Interviewer: The target is McrC, the 5-methylcytosine restriction system specificity protein of Streptosporangium amethystogenes.

Target sequence: MDDGTAVRVNGLLVEMWRVFEDFVTSALAEAFRPHGGRSELQDRRHHLDHGRRVLLKPDLVRYVLDSGGKEVPAAVVDSKYKISANSADLYQMLAYCTALGLDRGHLVYAEGSAEPYRHLVHGAAIGITQHAIDLTLPPARLPSTVERVAGSILRNDEGR

Starting minibinder: MRIKIDDDLSADVRIRGDKIEIIFYDKNGNELETQILNGAEALIIQASSSIRQNKYQSKIIKKIGPVVQEKIEEILRR

Backbone model:
């Protein structure tokens, strides 16, 4: 179960983790659009294991065409409605990167430093980057914040 | 100002500092829940596709949304 229970305390109106997820995935997909490729939101086509018993639920996977014209994953993004990563977020992203054949993954938090922070995973040659789309800032800052995070993700993806 | 959502639910929407406070009440006027949102949070709620797909949450947002938008704009004018 993802961390959605943190918002359920306000169950009459709004699960903020769900709202944040919707916003991040839609906003990043829109920001990625001019750069080509295709964003798949709530991508349910991947499993951790060969037996297809452990479904992966990344919030956004960006696909691009390889040299043979086949769509391949280029970026994986997951959103967390909280201030900072815990080990479970990192373990989950490692699983996504491994299953998708990516050496990079992105976690987007609702609060935190504007400077991305990168974890280099021991033994796996995978980098996991923390970003913030900080909802404590004035609403007018949202478009530029989204563009900054999207740009960071796209630049990180170039070294595949 | 109290906004009637349905026979069993109403809400007040207020500004508290730079935040939006939403207080829900039952049909007897008892306070059920309070949700406090940053201006940015209040803004993205109105754009959420998952809220629009939930019939009851969509009903709530339809009723309180205009007032929430007014409060967001008021905060921005400060």
């Amino acid at each position: 179960m993802d961390d959605g229970t943190a918002v359920r305390v306000n169950g009459l109106l709004v699960e903020m983790w769900r709202v944040f997820e919707d916003f991040v995935t839609s906003a990043l997909a829109e920001a990625f659009r001019p750069h080509g490729g295709r964003s798949e939101l709530q991508d349910r086509r991947h499993h951790l294991d060969h037996g297809r018993r452990v479904l992966l639920k990344p919030d956004l996977v960006r696909y691009v065409l390889d040299s043979g014209g086949k769509e391949v994953p280029a970026a994986v993004v997951d959103s967390k409605y909280k201030i900072s990563a815990n080990s479970a977020d990192l373990y989950q992203m490692l699983a996504y990167c491994t299953a998708l054949g990516l050496d990079r993954g992105h976690l987007v938090y609702a609060e935190g430093s504007a400077e991305p922070y990168r974890h280099l995973v021991h033994g796996a040659a995978i980098g996991i980057t923390q970003h913030a789309i900080d909802l404590t800032l004035p609403p007018a800052r949202l478009p530029s914040t989204v563009e900054r995070v999207a740009g960071s993700i796209l630049r990180n993806d170039e070294g595949r | 100002m109290r906004i009637k959502i349905d026979d069993d639910l109403s809400a007040d929407v207020r500004i508290r500092g730079d935040k939006i406070e939403i207080i829900f009440y039952d049909k007897n006027g008892n306070e059920l829940e309070t949700q406090i949102l940053n201006g940015a949070e209040a803004l993205i709620i109105q754009a959420s596709s998952s809220i629009r797909q939930n019939k009851y949450q969509s009903k709530i947002i339809k009723k309180i949304g205009p007032v929430v938008q007014e409060k967001i704009e008021e905060i921005l004018r400060r």

Designer: All structures and changes in binding here are computed, and none is confirmed by measurement.

Interviewer: The first mutant is E41K. In the binder's first helix, E41 lies against target M16 and L135 and hydrogen-bonds to Y81. What happens?

Designer: It is predicted to weaken binding, so the starting design remains the running best. No reliable bound arrangement emerges. Lysine probably fails to replace glutamate as a hydrogen-bond acceptor for the tyrosine.

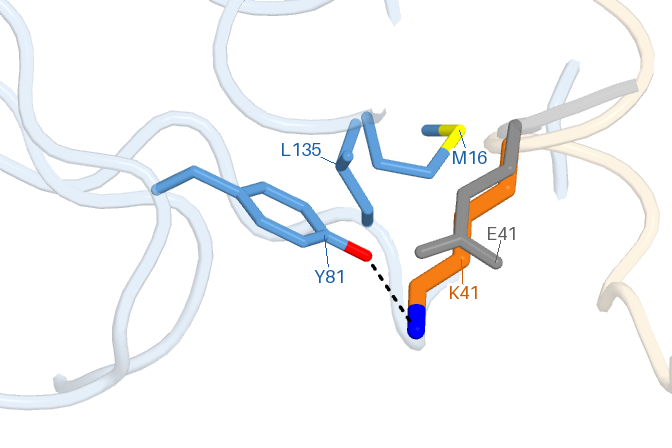
E41K beside target M16, Y81 and L135, with the old side chain gray, the new one orange and target residues blue. Here and below, any dashes link polar atoms that lie close in one sampled model; a bond that most other predictions lack is treated as absent in the text.

Interviewer: What about E33I with I75L? On the binder's fourth strand, E33 only grazes target V9, N10 and L12, while I75, in the third helix, makes no lasting contact.

Designer: This mutant is expected to be a stronger binder and becomes the running best. I33 settles against target V9, L12 and L13, and L75 stays off the interface. Trading a charge for a hydrophobic group plausibly suits that nonpolar patch, though neither substitution is tested alone.

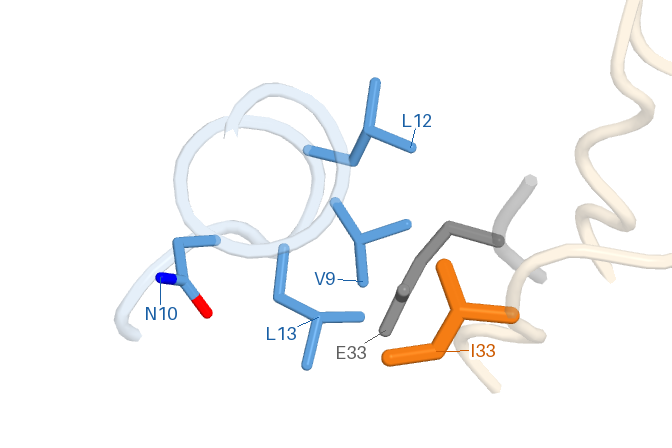
E33I with target V9, N10, L12 and L13.

Interviewer: And Q57L? From the binder's third helix, Q57 hydrogen-bonds to the backbone of target L13.

Designer: That is predicted to diminish binding. Leucine touches target L12 but cannot make the hydrogen bond. Binder Q35 also loses its bond to the target's V14 backbone, and binder I33 leaves L12. This stretch of target seems to need polar partners for its backbone.

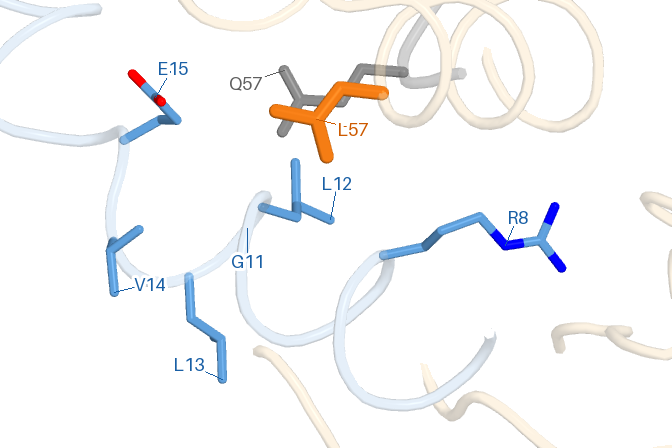
Q57L near target G11, L12, L13 and V14.

Interviewer: Next is I44Y, in the binder's first helix. The isoleucine nestles among target M16, V19, F20, F23 and L135.

Designer: It is predicted to be strongly deleterious, and no dependable model of the complex results. A large ring tipped with a hydroxyl probably cannot fit the hydrophobic pocket that isoleucine fills.

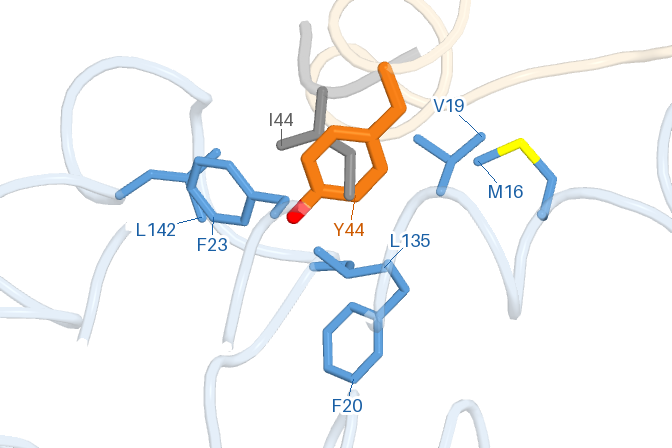
I44Y among target M16, V19, F20, F23 and L135.

Interviewer: How about F24L with Q35T? F24, on the binder's third strand, touches target L12. Q35, on the fourth, lies against target L13 and V14 and hydrogen-bonds to the V14 backbone.

Designer: The pair is predicted to bind more weakly. L24 hardly reaches the target's L12, and T35 keeps only the L13 contact. Both side chains may be too short, but their effects cannot be separated here.

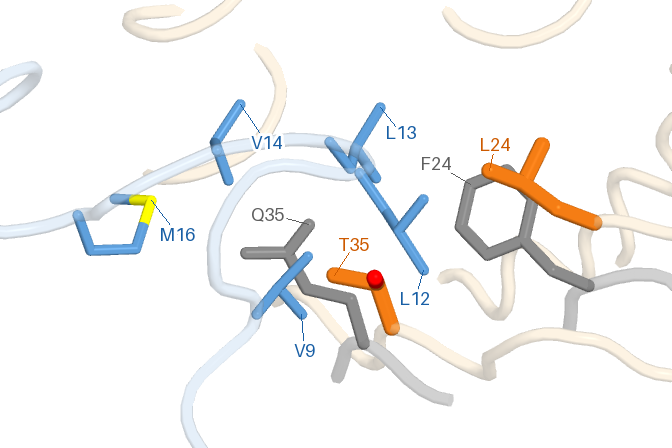
F24L and Q35T facing target L12, L13 and V14.

Interviewer: What does I45V do? In the binder's first helix, I45 rests on target V14, M16 and V19.

Designer: It is predicted to be neutral, and the running best keeps isoleucine. Valine reaches the same residues, although binder Q35 loses its nonpolar contact with target V14. The extra carbon appears dispensable.

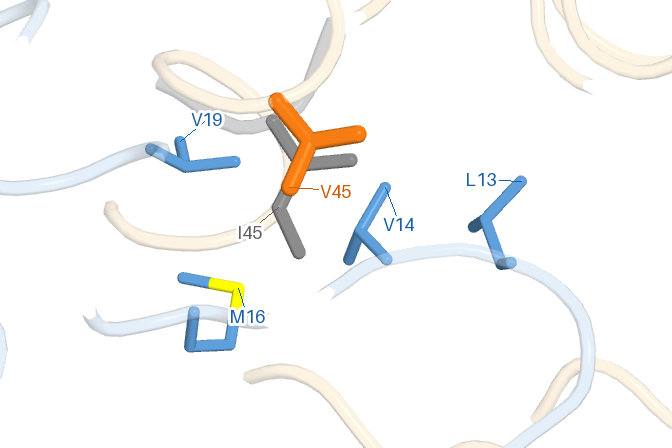
I45V against target V14, M16 and V19.

Interviewer: Now take L32Y with A40I. L32, on the binder's fourth strand, touches target V9, and A40, in the first helix, meets target L135 and L142.

Designer: This is expected to be a much weaker binder. Y32 touches target L13 instead, I40 adds P139, and the binder shifts position. Target D22 gains a hydrogen bond with binder Q53 but loses one with S48. Added bulk at either site could be displacing the binder.

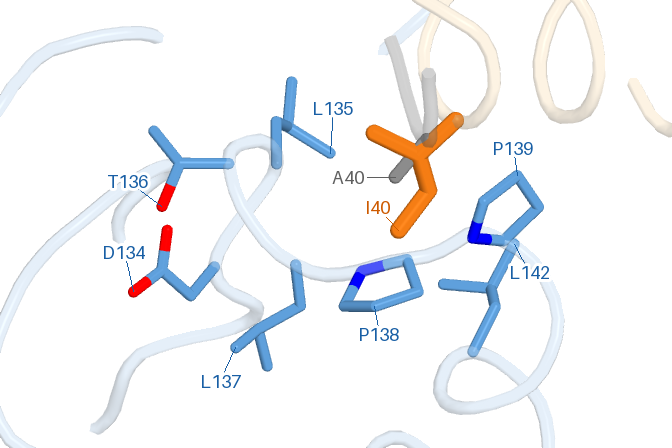
A40I beside target L135, P139 and L142.

Interviewer: And L9F? On the binder's second strand, L9 contacts target L12.

Designer: The mutant is predicted to bind more tightly, so F9 joins the running best. The ring spans target R8, V9 and L12. That broader coverage seems to outweigh the contacts lost between binder I33 and target L12, and binder I44 and target F20.

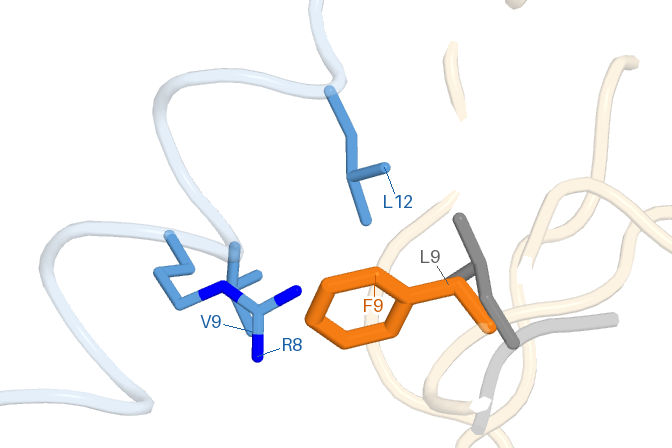
L9F with target R8, V9 and L12.

Interviewer: What about S49K, in the binder's second helix? The serine only brushes target D22.

Designer: Predicted binding is essentially unchanged, and the substitution is not kept. Lysine could in principle pair with the aspartate, but it too only skims it. A nearby opposite charge does not guarantee a salt bridge.

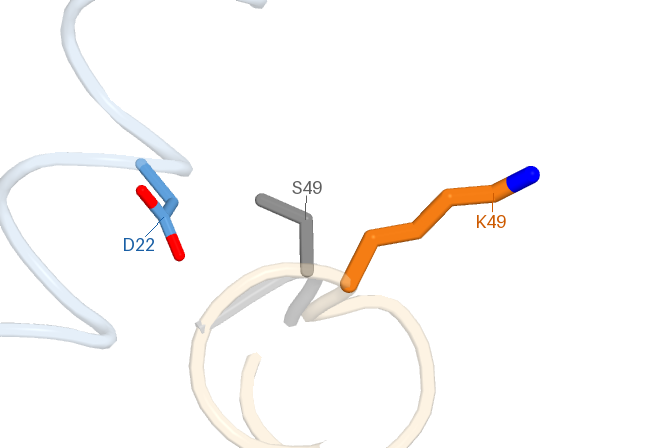
S49K near target D22.

Interviewer: Then comes I33V with Q57R. Binder I33 touches target V9 and L13, while binder Q57 now hydrogen-bonds to the target backbone at G11 and L13 and leans on V14.

Designer: Together they are predicted to weaken binding. V33 keeps both contacts and adds target L12. R57 preserves the hydrogen bonds but gives up V14. Glutamine's particular fit may matter, though the contacts do not settle which substitution is responsible.

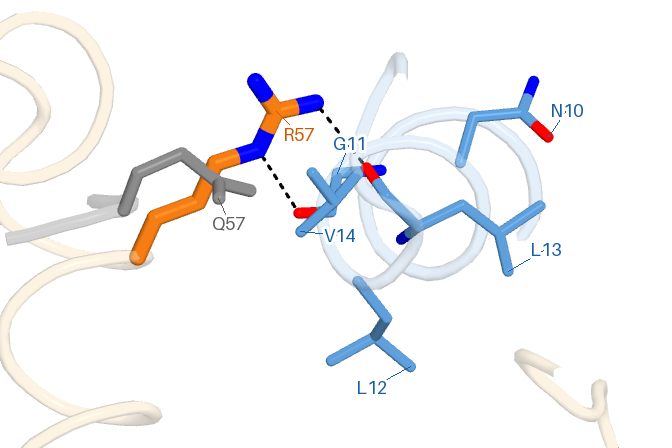
Q57R beside target G11, L13 and V14.

Interviewer: How does Q35V fare? Binder Q35 lies along target L13 and V14, hydrogen-bonding to the latter's backbone.

Designer: It is predicted to diminish binding sharply. Valine makes no lasting contact, and the binder's F9, L37 and Q57 lose interactions with target R8, M16 and G11, respectively. Like threonine, valine is short and branched, so glutamine's reach and amide probably hold this region together.

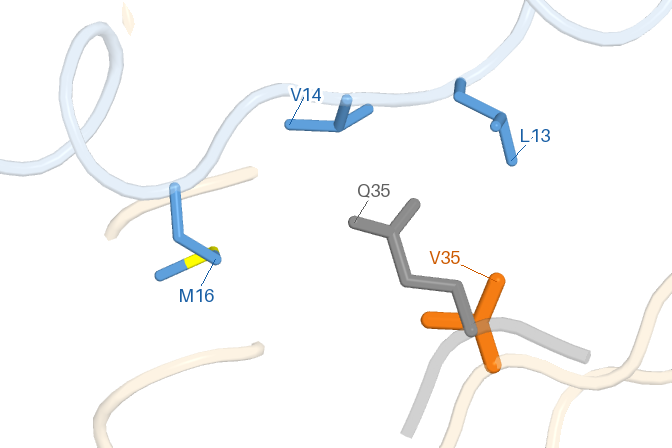
Q35V facing target L13, V14 and M16.

Interviewer: What of F9L with G39R? Binder F9 covers target R8, V9 and L12, and G39, in the first helix, scarcely meets target P139.

Designer: The combination is predicted to bind far more weakly. L9 only grazes target R8 and V9, while R39 touches T136 and hydrogen-bonds to its backbone. The binder shifts, breaking its D8 salt bridge to target R8 and its N38 hydrogen bond to target L135. Undoing L9F probably costs something, and the arginine may add to that.

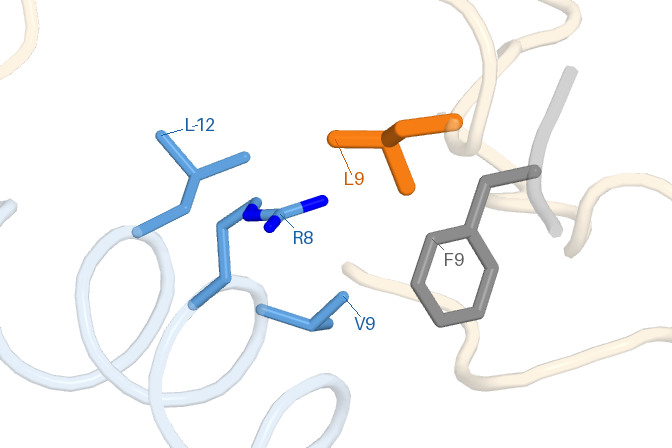
F9L with target R8, V9 and L12.

Interviewer: And F9W, replacing that same binder phenylalanine over target R8, V9 and L12?

Designer: Tryptophan is predicted to be highly deleterious. It touches the same residues, but binder Q35 loses target L13, and binder Q57 loses its bond to target G11. The larger ring may disturb the neighboring contacts, making phenylalanine the best size among those tried.

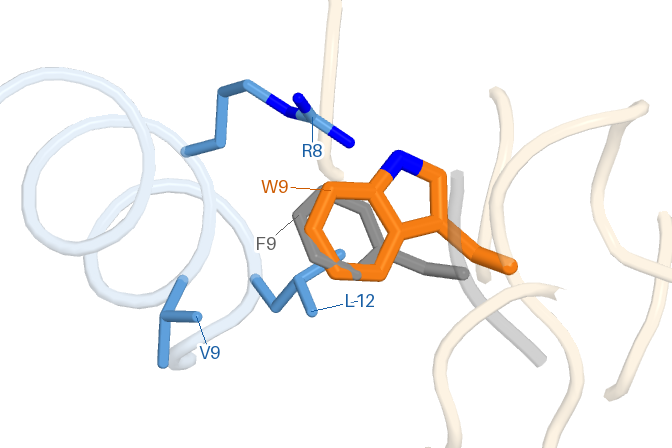
F9W over target R8, V9 and L12.

Interviewer: Next is I61W. In the binder's third helix, I61 has no persistent contact with the target.

Designer: It is predicted to boost binding and enters the running best. W61 reaches target V14. Binder Q57 gains a hydrogen bond to the target's L12 backbone and binder I44 regains target F20, although binder S48 loses its bond to D22. Tryptophan likely fills a gap that isoleucine cannot span.

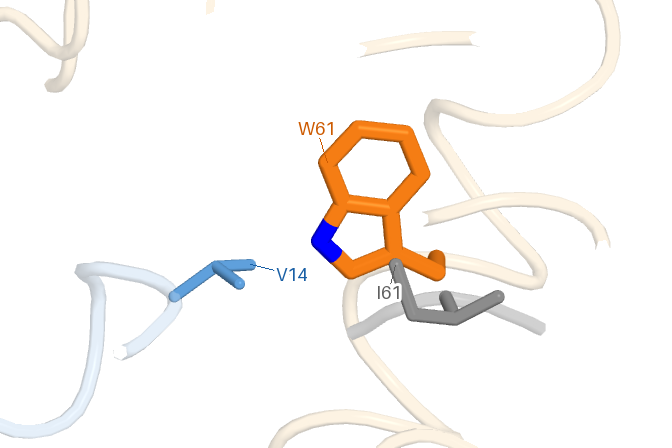
I61W near target V14.

Interviewer: What about I72L, in the same helix? I72 just skims target P139.

Designer: That is predicted to be neutral and is not carried forward. Leucine makes no steady contact, and small gains and losses appear elsewhere. The position seems too peripheral for this swap to matter.

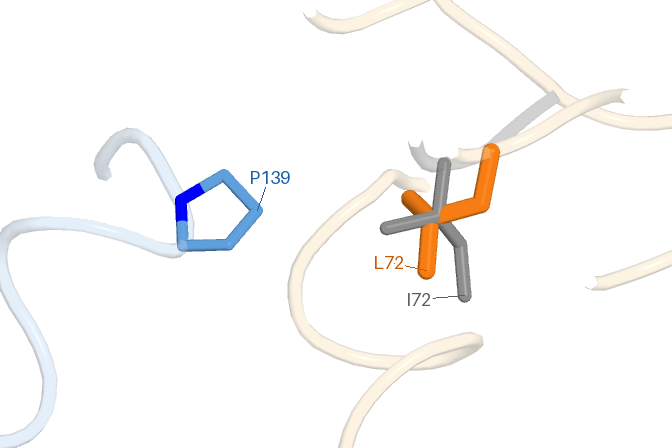
I72L near target P139.

Interviewer: Consider Q35F with E41W. Binder Q35 touches target L13 and V14 and bonds to the V14 backbone. Binder E41 touches target M16 and L135 and bonds to Y81.

Designer: This mutant is expected to be a far weaker binder, with no credible docked structure. Bulky rings replace two hydrogen-bonding side chains. Given the single substitutions at these positions, either could be responsible.

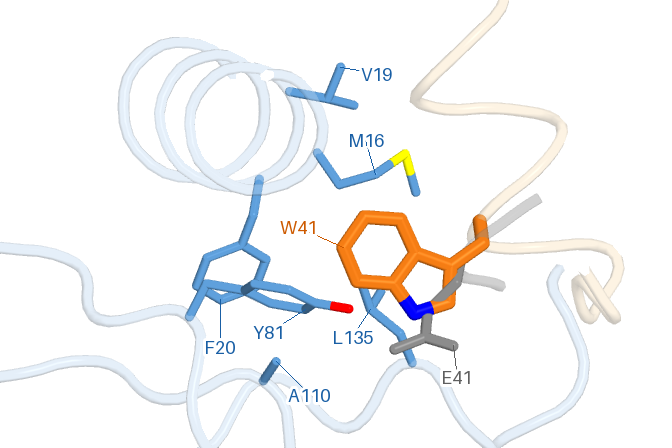
E41W among target M16, Y81 and L135.

Interviewer: And A40Q? Binder A40 now sits against target L135, P139 and L142.

Designer: It is predicted to weaken binding greatly. Glutamine keeps those contacts and even hydrogen-bonds to the target's D134 backbone. However, binder N38, Y56 and Q57 lose nonpolar contacts with target L135, L12 and V14, respectively. The site probably has room only for a small residue, which also fits the mutant carrying A40I.

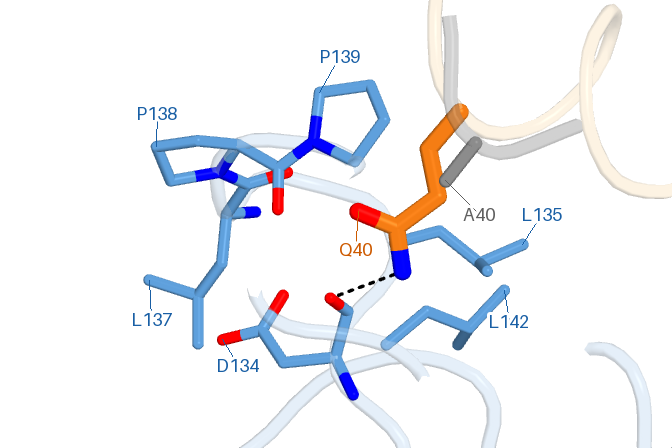
A40Q beside target D134, L135, P139 and L142.

Interviewer: How about S48L? In the loop after the binder's first helix, S48 touches target V19.

Designer: The mutant is predicted to bind more weakly. Leucine adds target D22 and F23, but binder N38, I44 and I51 lose nonpolar contacts with target L135, F20 and V14, respectively. Its bulk may pry other parts of the interface apart.

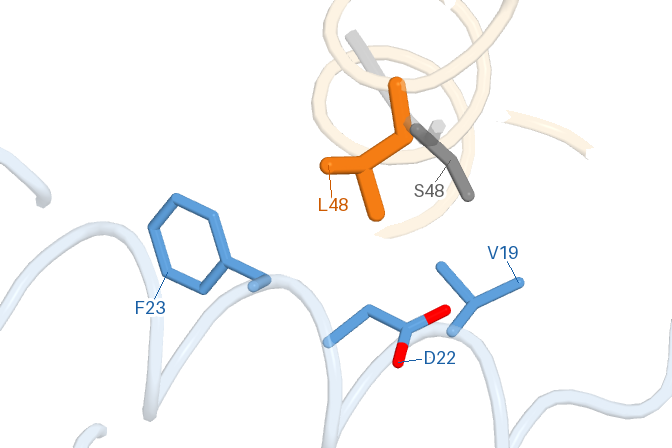
S48L with target V19, D22 and F23.

Interviewer: What about I51L with L76T? I51, in the binder's second helix, contacts target V14 and V19, and L76, in the third, touches target P139.

Designer: The pair is predicted to be roughly neutral, so the running best stands. L51 only brushes target V14, and T76 makes no lasting contact. Those interactions may contribute little, but the contacts alone do not explain the tolerance.

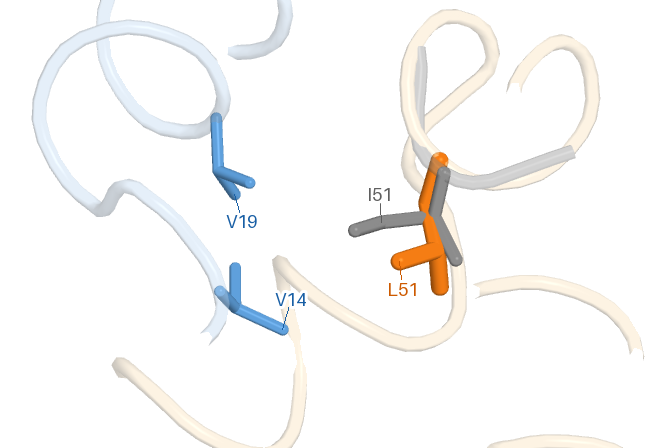
I51L near target V14 and V19.

Interviewer: Which design is best overall?

Designer: The one carrying L9F, E33I, I61W and I75L. It is expected to be a much stronger binder than the start, and its interface is modelled with confidence.

Final sequence: MRIKIDDDFSADVRIRGDKIEIIFYDKNGNELITQILNGAEALIIQASSSIRQNKYQSKIWKKIGPVVQEKIEELLRR

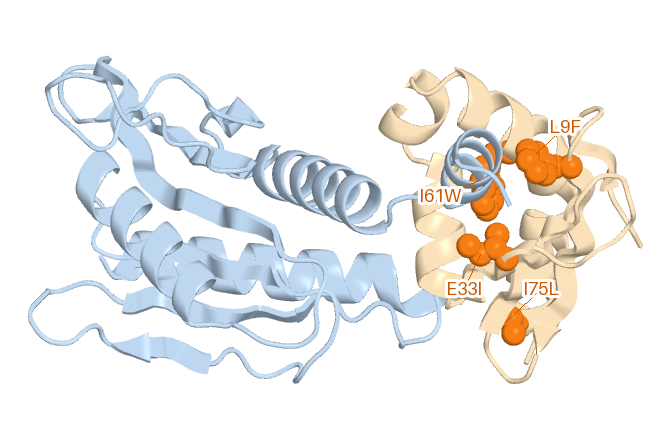
The final complex, with the target pale blue, the binder pale orange and side chains that differ from the start as orange spheres.

Interviewer: So what does this target want from a binder?

Designer: The predictions favor hydrophobic side chains sized to each site. On the binder, that means phenylalanine at 9 and probably isoleucine at 33 over the target's V9 region, and tryptophan at 61 reaching V14. Isoleucine at 44 fills the pocket around target V19, F20 and F23, with isoleucine or valine beside it at 45.

They also favor keeping the binder's polar anchors: Q35 and Q57 for the target backbone from G11 to V14, and E41 for target Y81. Binder positions 40 and 48 do best small. They disfavor shortening Q35, reversing the charge at 41, and oversized rings at 9 or 44. A new contact offers little when making it disturbs those already in place.